Mutating an antibody Fv against a FeS cluster biogenesis domain-containing protein

The target was a FeS cluster biogenesis domain-containing protein from Carnobacteriaceae.

Target sequence: MYLTITESAQKKIETTCSRHPGQLVFYYESRIGCTCGNNGIFLLKIIQQNDPELDATISSSLGDLPVQGWSLPFLDDEMKLDYNETKSTLVLRSNSGLINDNLLILNDANQAVF

Starting Fv, with heavy (H:) and light (L:) chains each numbered sequentially: VH: QVQLVQSGAEVKKPGASVKVSCKASGYTFTDYDINWMRQAPGQGLEWMGWIDPEDGSTTYADKFQGRVTFTLDTSISTAYMELSRLRSDDTAVYYCARQDGPPQSFDYWGQGTLVTVSS VL: DVVMTQSPLSLPVTLGQPASISCRSSQSLPEQFNKYYVHWYLQKPGQSPQLLIYLGSKRFSGVPDRFSGSGSGTDFTLKISRVEAEDVGVYYCMQSLLLPMTFGQGTKLEIK

Modelled complex:
């Protein structure tokens, strides 16, 4: 299982992390999606305290990213995180299609910092 | 050339407050976070928190939460640290430092401000 | 909180000889962007701290190449290949990735 992070996405992520100290993690947030039938959404978080639920990793072009091990079945073997310059959004996709077209980076208080 | 210049030494009584200034020059003030540290006499360094000059957001170490406030005056490229309800164990040299973005290291430091709290 | 423990706390060194300072974290520090967010500072007598080494091993601008850093996980090391008189002072390691940011207790390097 591998996440390719494009140069443009990497730049936006690194800029955000430089202003918000903490550990960057890949995260499945089950409480964010819409209210009906929602399964949750993958996003990035910057955490400042260890989270024991983050017991697995995803290999990426930026190194290993902690993730909830139980969320891995929702992902594909090959994924790509890119930056949409027109919409100013991070876009996560896989070989099976689009996963998240507006991928947020949250802090520990679940506030968007990107 | 990057420079951080702090306000002069202060002597305070227990229960008072102190406000230390940190004036930045030689770079775009809003591009770098300002961190505050202190060093009690003969002791090591202790991180107090940081302020982001771009949006004014703050992070305080839990030990100082409720007693310390970081503020800015971006028109004069100056950061402030105010510590209230002073105790004798707050006697220390207080430092501001610029956080270099991607490395998250403190590349430039102010000269330090001695705050003495005595009855 | 992540505790950074330095060893030794006092380091008398003969001029021209190597010196080594250890810094150990109380928990394994995450590697982010293929880097460890551990930095080394020198506080010379009567001065503010100054950055020597950042991201475990990178020398800050103007720092002589006799200073080097290494390490991973919990164990980080600063080395001085040939100690000079200007190297006297207190050396601090710091981790900046997990809050609160924490310093080691310091290692006082002196010429004996």
């Amino acid at each position: 299982m591998y996440l390719t992070i494009t140069e443009s996405a990497q730049k936006k992520i690194e800029t955000t992390c430089s202003r918000h100290p903490g550990q960057l993690v890949f995260y499945y947030e089950s409480r964010i999606g819409c209210t009906c039938g929602n399964n949750g959404i993958f996003l990035l978080k910057i955490i400042q305290q260890n989270d024991p639920e983050l017991d697995a990793t995803i290999s990426s072009s930026l190194g290993d990213l902690p993730v909830q091990g139980w969320s891995l079945p929702f992902l594909d073997d090959e994924m790509k995180l890119d930056y949409n310059e027109t919409k100013s959004t991070l876009v996560l996709r896989s070989n099976s299609g689009l996963i998240n077209d507006n991928l947020l980076i949250l802090n520990d208080a679940n506030q968007a910092v990107f | 050339q990057v420079q951080l210049v702090q306000s002069g030494a202060e002597v305070k009584k227990p229960g008072a407050s102190v406000k230390v200034s940190c004036k930045a020059s030689g770079y775009t003030f809003t591009d770098y976070d300002i961190n505050w540290m202190r060093q009690a006499p003969g002791q090591g360094l202790e991180w107090m928190g940081w302020i982001d000059p771009e949006d004014g957001s703050t992070t305080y170490a839990d030990k100082f939460q409720g007693r310390v406030t970081f503020t800015l005056d971006t028109s004069i490229s100056t950061a402030y640290m105010e510590l209230s309800r002073l105790r004798s164990d707050d006697t220390a040299v207080y430092y501001c430092a610029r956080q270099d973005g991607p490395p998250q290291s403190f590349d430039y430091w102010g000269q330090g401000t001695l705050v003495t709290v005595s009855s | 909180d992540v505790v950074m423990t330095q060893s030794p706390l006092s380091l008398p060194v003969t001029l021209g000889q190597p010196a080594s300072i250890s810094c150990r974290s109380s928990q394994s520090l995450p590697e982010q962007f293929n880097k460890y967010y551990v930095h080394w500072y020198l506080q010379k007598p009567g001065q503010s701290p100054q950055l020597l080494i950042y991201l475990g091993s990178k020398r800050f601008s103007g720092v002589p190449d006799r200073f080097s850093g290494s390490g991973s996980g919990t164990d980080f090391t600063l080395k001085i290949s040939r100690v000079e008189a200007e190297d006297v002072g207190v050396y601090y390691c710091m981790q900046s990735l997990l809050l609160p940011m924490t310093f080691g207790q310091g290692t006082k390097l002196e010429i004996k």

All structures, gains, losses and ties described here were computed, not measured.

Round 1 made H:D52E in CDR-H2 and L:F33R in CDR-L1. H:D52 had formed a salt bridge with target R19, while L:F33 had rested against target I13, E14, C17, L24 and L62 and shared a backbone hydrogen bond with L62. All told, the variant was predicted to bind about as well as the start, which remained the working design. The longer glutamate only grazed R19. The arginine paired with E14 and still lay against C17 and L24, and other light-chain residues gained contacts with target Q23, Q48 and N50. These gains may have offset the losses.

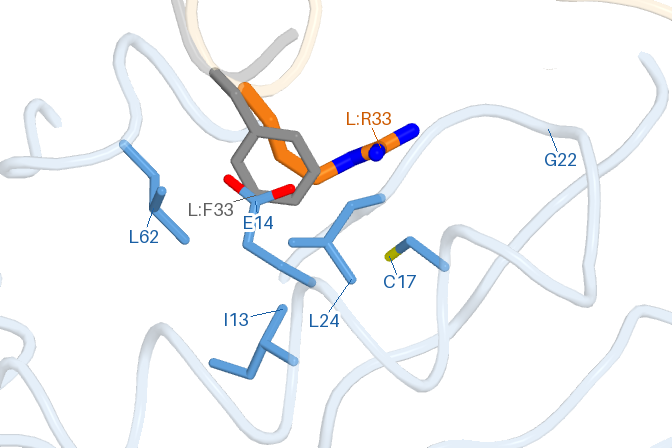
L:F33R, with the old side chain gray, the new one orange, and target I13, E14, C17, G22, L24 and L62 blue. Only one of the repeated predictions is pictured each time, with dashes for its possible hydrogen bonds; only those that persist from model to model count as bonds in the text.

Round 2 tried H:G101N in CDR-H3, where the glycine had just brushed target S18. Predicted affinity came out about level, and the mutation was not kept. The asparagine leaned on S18 and hydrogen-bonded to its backbone. Elsewhere, L:L99 gained a backbone bond to target Q48 and L:F33 lost contact with target L24, so the changes may have cancelled out.

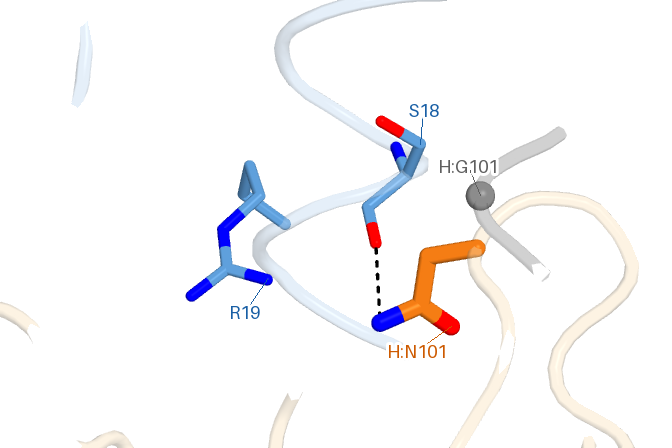
H:G101N beside target S18 and R19.

Round 3 combined L:Q32I and L:V38I in CDR-L1. L:Q32 had hydrogen-bonded to the backbone of target G22 and L24, and L:V38 had no steady contact. With these mutations built in, the Fv was expected to be a far looser partner, and both were dropped. The complex could not be modelled reliably. An isoleucine side chain cannot make glutamine's hydrogen bonds, a plausible cause, although this round did not separate the mutations.

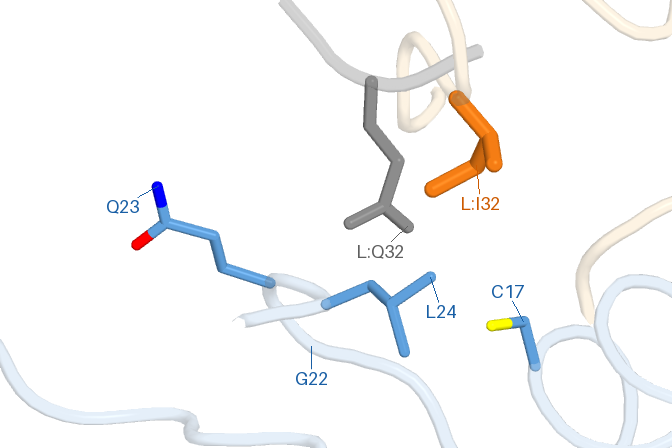
L:Q32I with target C17, G22, Q23 and L24.

Round 4 paired H:P53Y in CDR-H2 with L:L99N in CDR-L3. The proline had made no lasting contact, and the leucine had sat against target Q48. Overall, the variant bound much the same in the prediction, so the working design stood. The tyrosine lay against target R19 and hydrogen-bonded to it, but H:T30 and H:D31 lost their backbone bonds to that residue, apparently an even trade. The asparagine kept the Q48 contact and added a backbone hydrogen bond.

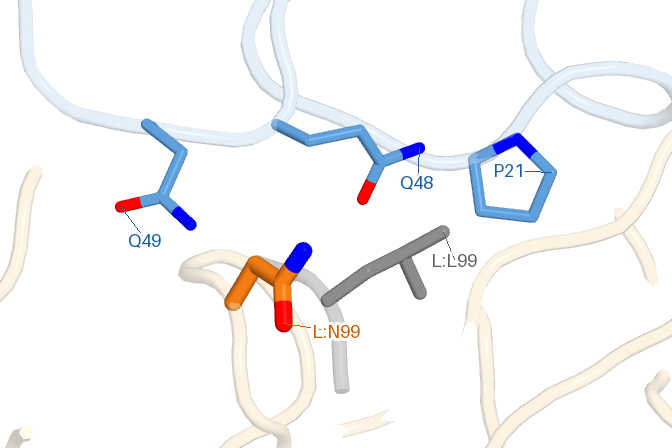
L:L99N near target P21, Q48 and Q49.

Round 5 introduced L:L97V and L:L99Y in CDR-L3. L:L97 had touched target G22 and shared a backbone hydrogen bond with it, and L:L99 had contacted target Q48. The result was a predicted affinity loss, and neither mutation was retained. No dependable structure emerged to explain it. The shorter, beta-branched valine may have fitted the target loop poorly, or the tyrosine may have been too bulky.

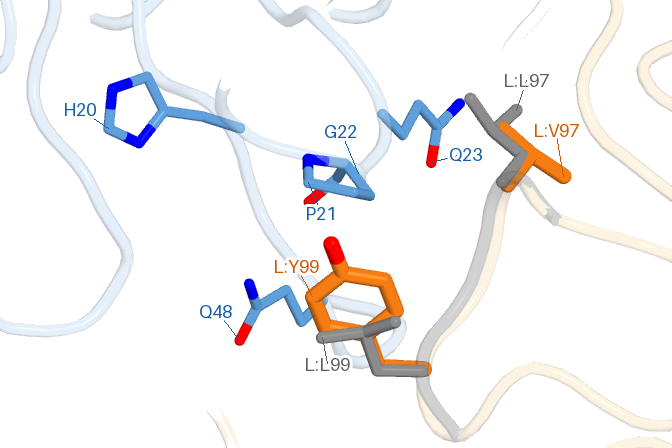
L:L97V and L:L99Y laid onto the earlier design's pose, with target H20, P21, G22, Q23 and Q48.

Round 6 made L:Q32S and L:N34M in CDR-L1. The glutamine had bonded to the backbone of target G22 and L24, while the asparagine had lightly touched target S61, L62 and G63. Engineering in this pair gave the target a much looser predicted partner, so it was set aside. The binding geometry was uncertain. Serine is polar but may be too short to reach the same backbone groups, and the methionine could also have contributed.

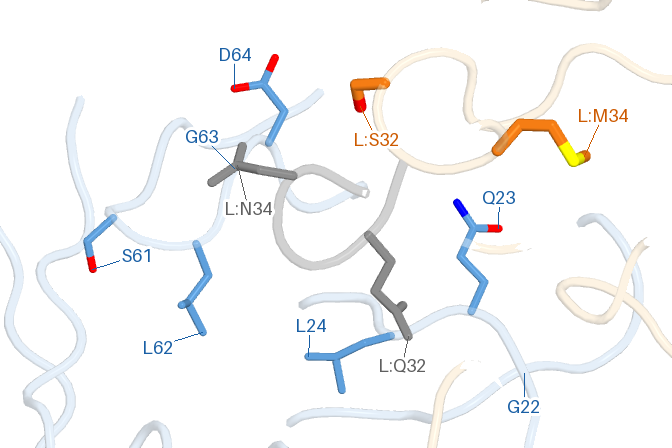
L:Q32S and L:N34M overlaid on the earlier design's pose, with target G22 to L24 and S61 to D64.

Round 7 tested L:Q32V alone, again replacing the side chain bonded to target G22 and L24. On balance, the variant was computed to bind far more weakly, and it was discarded. It gave no trustworthy complex, but here the loss belonged to a single mutation. Together with the isoleucine and serine variants, it suggested that this position needed both glutamine's reach and its amide, which can donate and accept hydrogen bonds along exposed backbone.

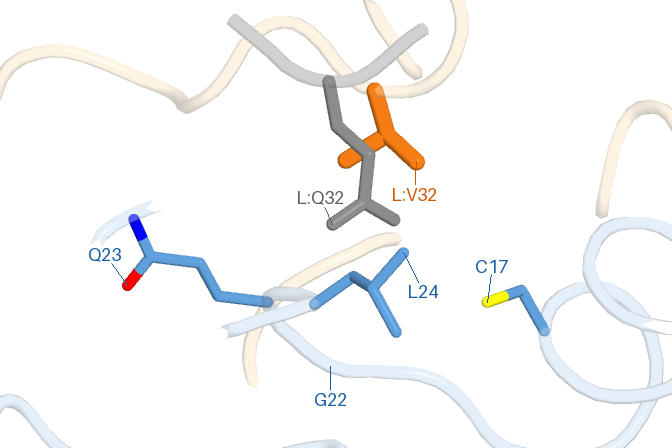
L:Q32V alongside target C17, G22, Q23 and L24.

Round 8 brought together H:E54Y in CDR-H2 and H:Q104M in CDR-H3. H:E54 had formed a salt bridge with target R19, and H:Q104 had bonded to the backbone of target C17 while resting on P21. Predicted affinity fell, leaving the working design unchanged. The new contacts could not be assigned. Methionine lacks the glutamine's hydrogen-bond donor and tyrosine lacks the glutamate's charge, so either could have mattered.

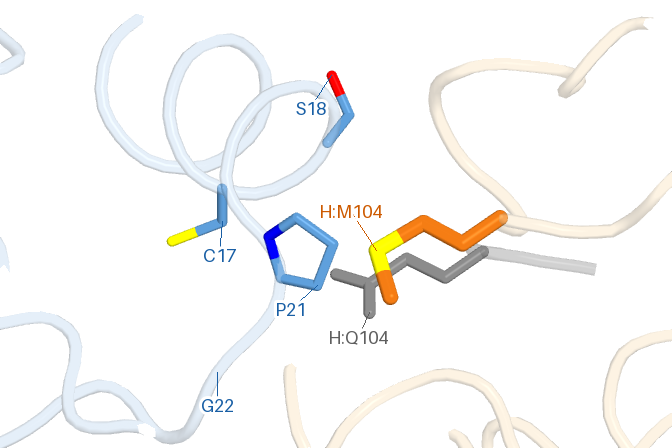
H:Q104M with target C17, S18, P21 and G22.

Round 9 tried H:Q104E with L:P30V in CDR-L1. The glutamine had engaged target C17 and P21, and the proline had lain against target Q23. Carrying both mutations, the Fv was modelled as a far looser partner and was not taken forward. Its placement was unresolved. A charged glutamate cannot donate a hydrogen bond to a backbone carbonyl, which may have been the problem, though removing the proline might also have loosened CDR-L1.

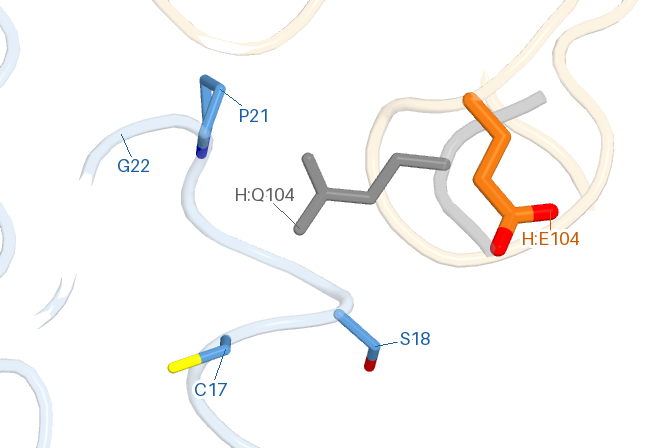
H:Q104E near target C17, S18, P21 and G22.

Round 10 combined H:T30R in CDR-H1 with L:L97T. H:T30 had made a backbone hydrogen bond to target R19, and L:L97 had both touched and bonded to target G22. Taken together, the mutations were predicted to weaken binding, and neither was kept. There was no reliable structure to inspect. Threonine, like valine earlier, is shorter than leucine and beta-branched, while an arginine near R19 could have added charge repulsion.

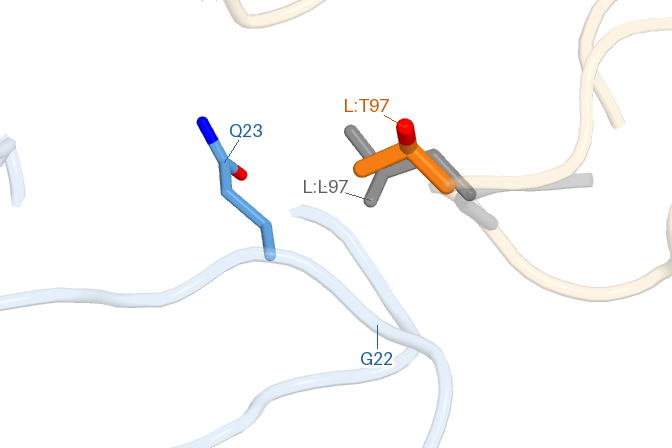
L:L97T beside target G22 and Q23.

Round 11 made H:D33W in CDR-H1 and H:Q104Y. The aspartate had formed a salt bridge with target R19, and the glutamine had contacted target C17 and P21. This variant showed a predicted affinity gain and became the working design. The tryptophan gave up the salt bridge and settled against P21. The tyrosine preserved the bond to the C17 backbone and pressed against both C17 and P21. L:L99 gained a backbone bond to target Q48, while H:T30 lost its bond to R19. Aromatic faces suit proline rings, and tyrosine, unlike methionine or glutamate, still offers a donor. That probably helped, though neither mutation could be credited alone.

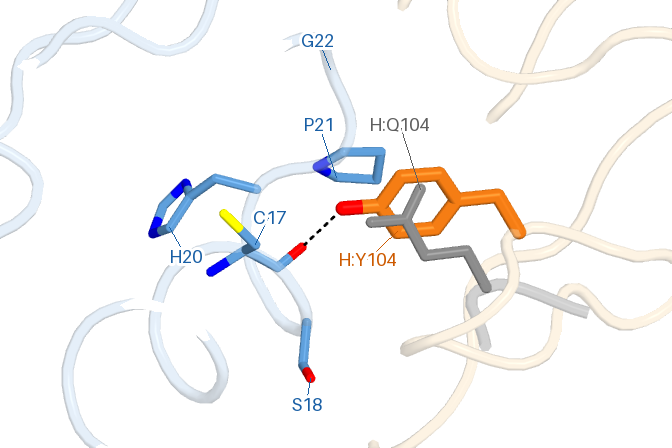
H:Q104Y with target C17, S18, H20, P21 and G22.

Round 12 paired the reversion H:W33D with L:L97A. In the working design, the tryptophan had covered target P21 and the leucine had rested on target G22 and Q23. With this pair installed, the target was expected to find the Fv a much looser partner, so both mutations were rejected. No convincing complex was obtained. Each removed nonpolar bulk facing the same target loop, so lost packing was a likely cause.

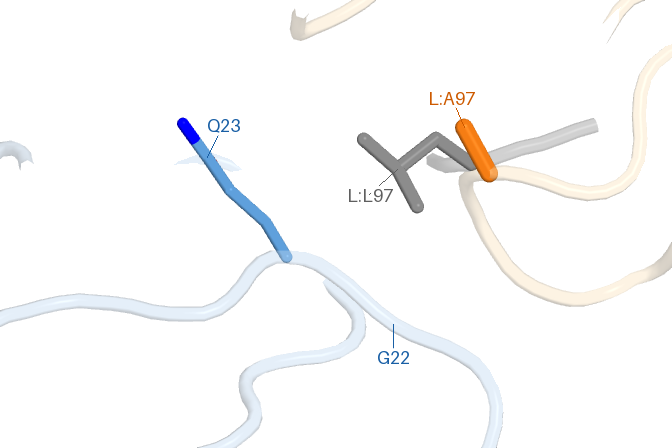
L:L97A next to target G22 and Q23.

Round 13 introduced H:E54V and, in CDR-H3, H:P102M. The glutamate had been salt-bridged to target R19, and the proline had only skimmed target S18. All told, the variant was predicted to bind far more strongly, and it became the working design. The valine scarcely reached R19, and the methionine scarcely reached S18. H:T59 gained a hydrogen bond to target Q48, as did H:Y104 to the target G22 backbone, while some packing against target C17, G22 and Q23 disappeared. The direct contacts did not explain so large a gain, which may have reflected a shift in how the loops sat.

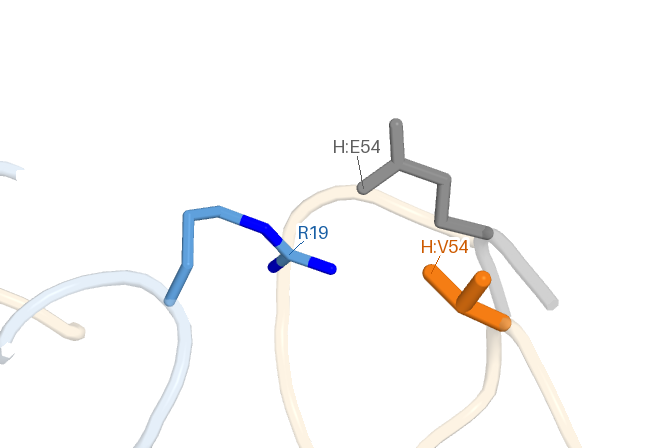
H:E54V beside target R19.

Round 14 tried H:Q99W in CDR-H3 with L:F33K. By then the glutamine had only faint contact with target P21, while the phenylalanine still covered target I13, E14, C17, L24 and L62. Predicted affinity dropped sharply, and the working design stayed as it was. No binding mode could be established. Lysine may have covered that largely nonpolar patch poorly, but arginine had been tolerated there in round 1, so crowding by the tryptophan was also plausible.

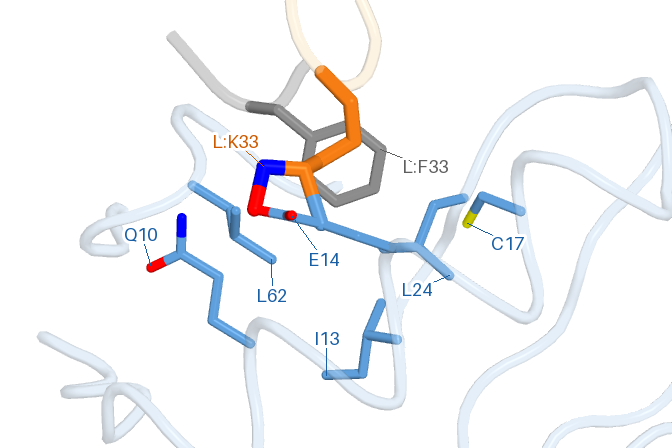
L:F33K among target Q10, I13, E14, C17, L24 and L62.

Round 15 made H:P103S in CDR-H3, where the proline had no steady target contact. With it engineered in, the Fv was modelled as a tighter partner, and the mutation was kept. The serine made no steady contact either, but H:W33 gained a hydrogen bond to the target R19 backbone, and L:Q32 regained packing against target Q23. The effect was presumably indirect, perhaps because removing proline's constraint let the loops settle.

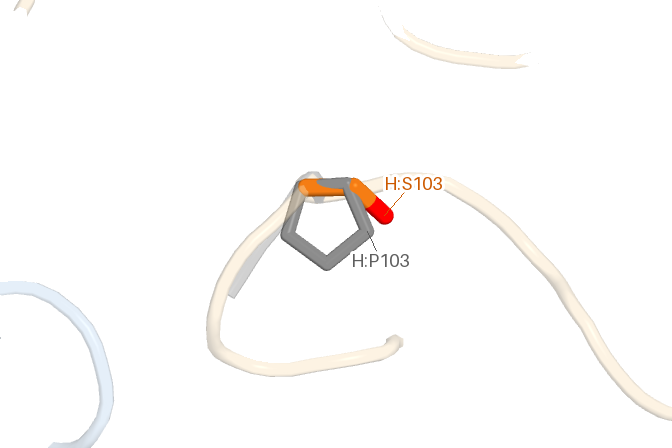
Close-up of H:P103S.

The best design overall carried H:D33W, H:E54V, H:P102M, H:P103S and H:Q104Y. It was predicted to bind far better than the start, and its interface was modelled with confidence.

Its sequence: VH: QVQLVQSGAEVKKPGASVKVSCKASGYTFTDYWINWMRQAPGQGLEWMGWIDPVDGSTTYADKFQGRVTFTLDTSISTAYMELSRLRSDDTAVYYCARQDGMSYSFDYWGQGTLVTVSS VL: DVVMTQSPLSLPVTLGQPASISCRSSQSLPEQFNKYYVHWYLQKPGQSPQLLIYLGSKRFSGVPDRFSGSGSGTDFTLKISRVEAEDVGVYYCMQSLLLPMTFGQGTKLEIK

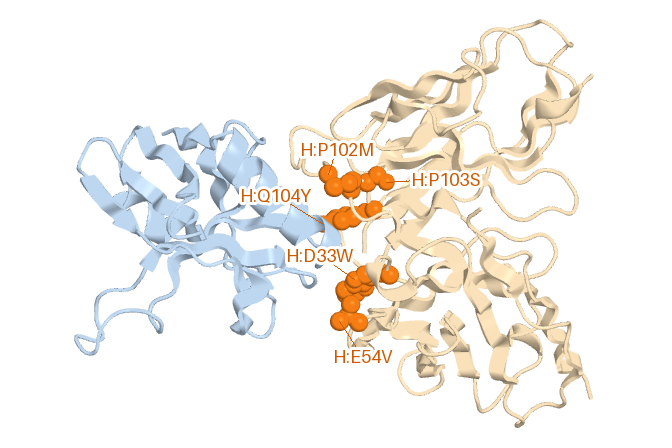
The whole final complex, with the target pale blue, the binder pale orange and the side chains that differ from the start as orange spheres.

The predictions favored a binder that gripped the target's C17 to L24 stretch through packing and hydrogen bonds to its backbone. The clearest preference was for glutamine at L:32, reaching target G22 and L24. Aromatics at H:33, H:50 and H:104 surrounded target P21, with H:W33 and H:Y104 also bonding to nearby backbone. L:F33 covered the patch between the target helix and L62, and L:N34 bonded to the target's S61 to G63 loop. Leucine appeared preferable at L:97, although it was never changed alone.

Salt bridges from H:33 and H:54 to target R19 seemed dispensable, and H:D31 supplied one in the final model. The predictions also favored H:V54 with H:M102, and serine over proline at H:103. They argued against short or aliphatic replacements at L:32 and, less firmly because those mutations came in pairs, against smaller residues at L:97, side chains without a donor at H:104, and tryptophan at H:99 combined with lysine at L:33.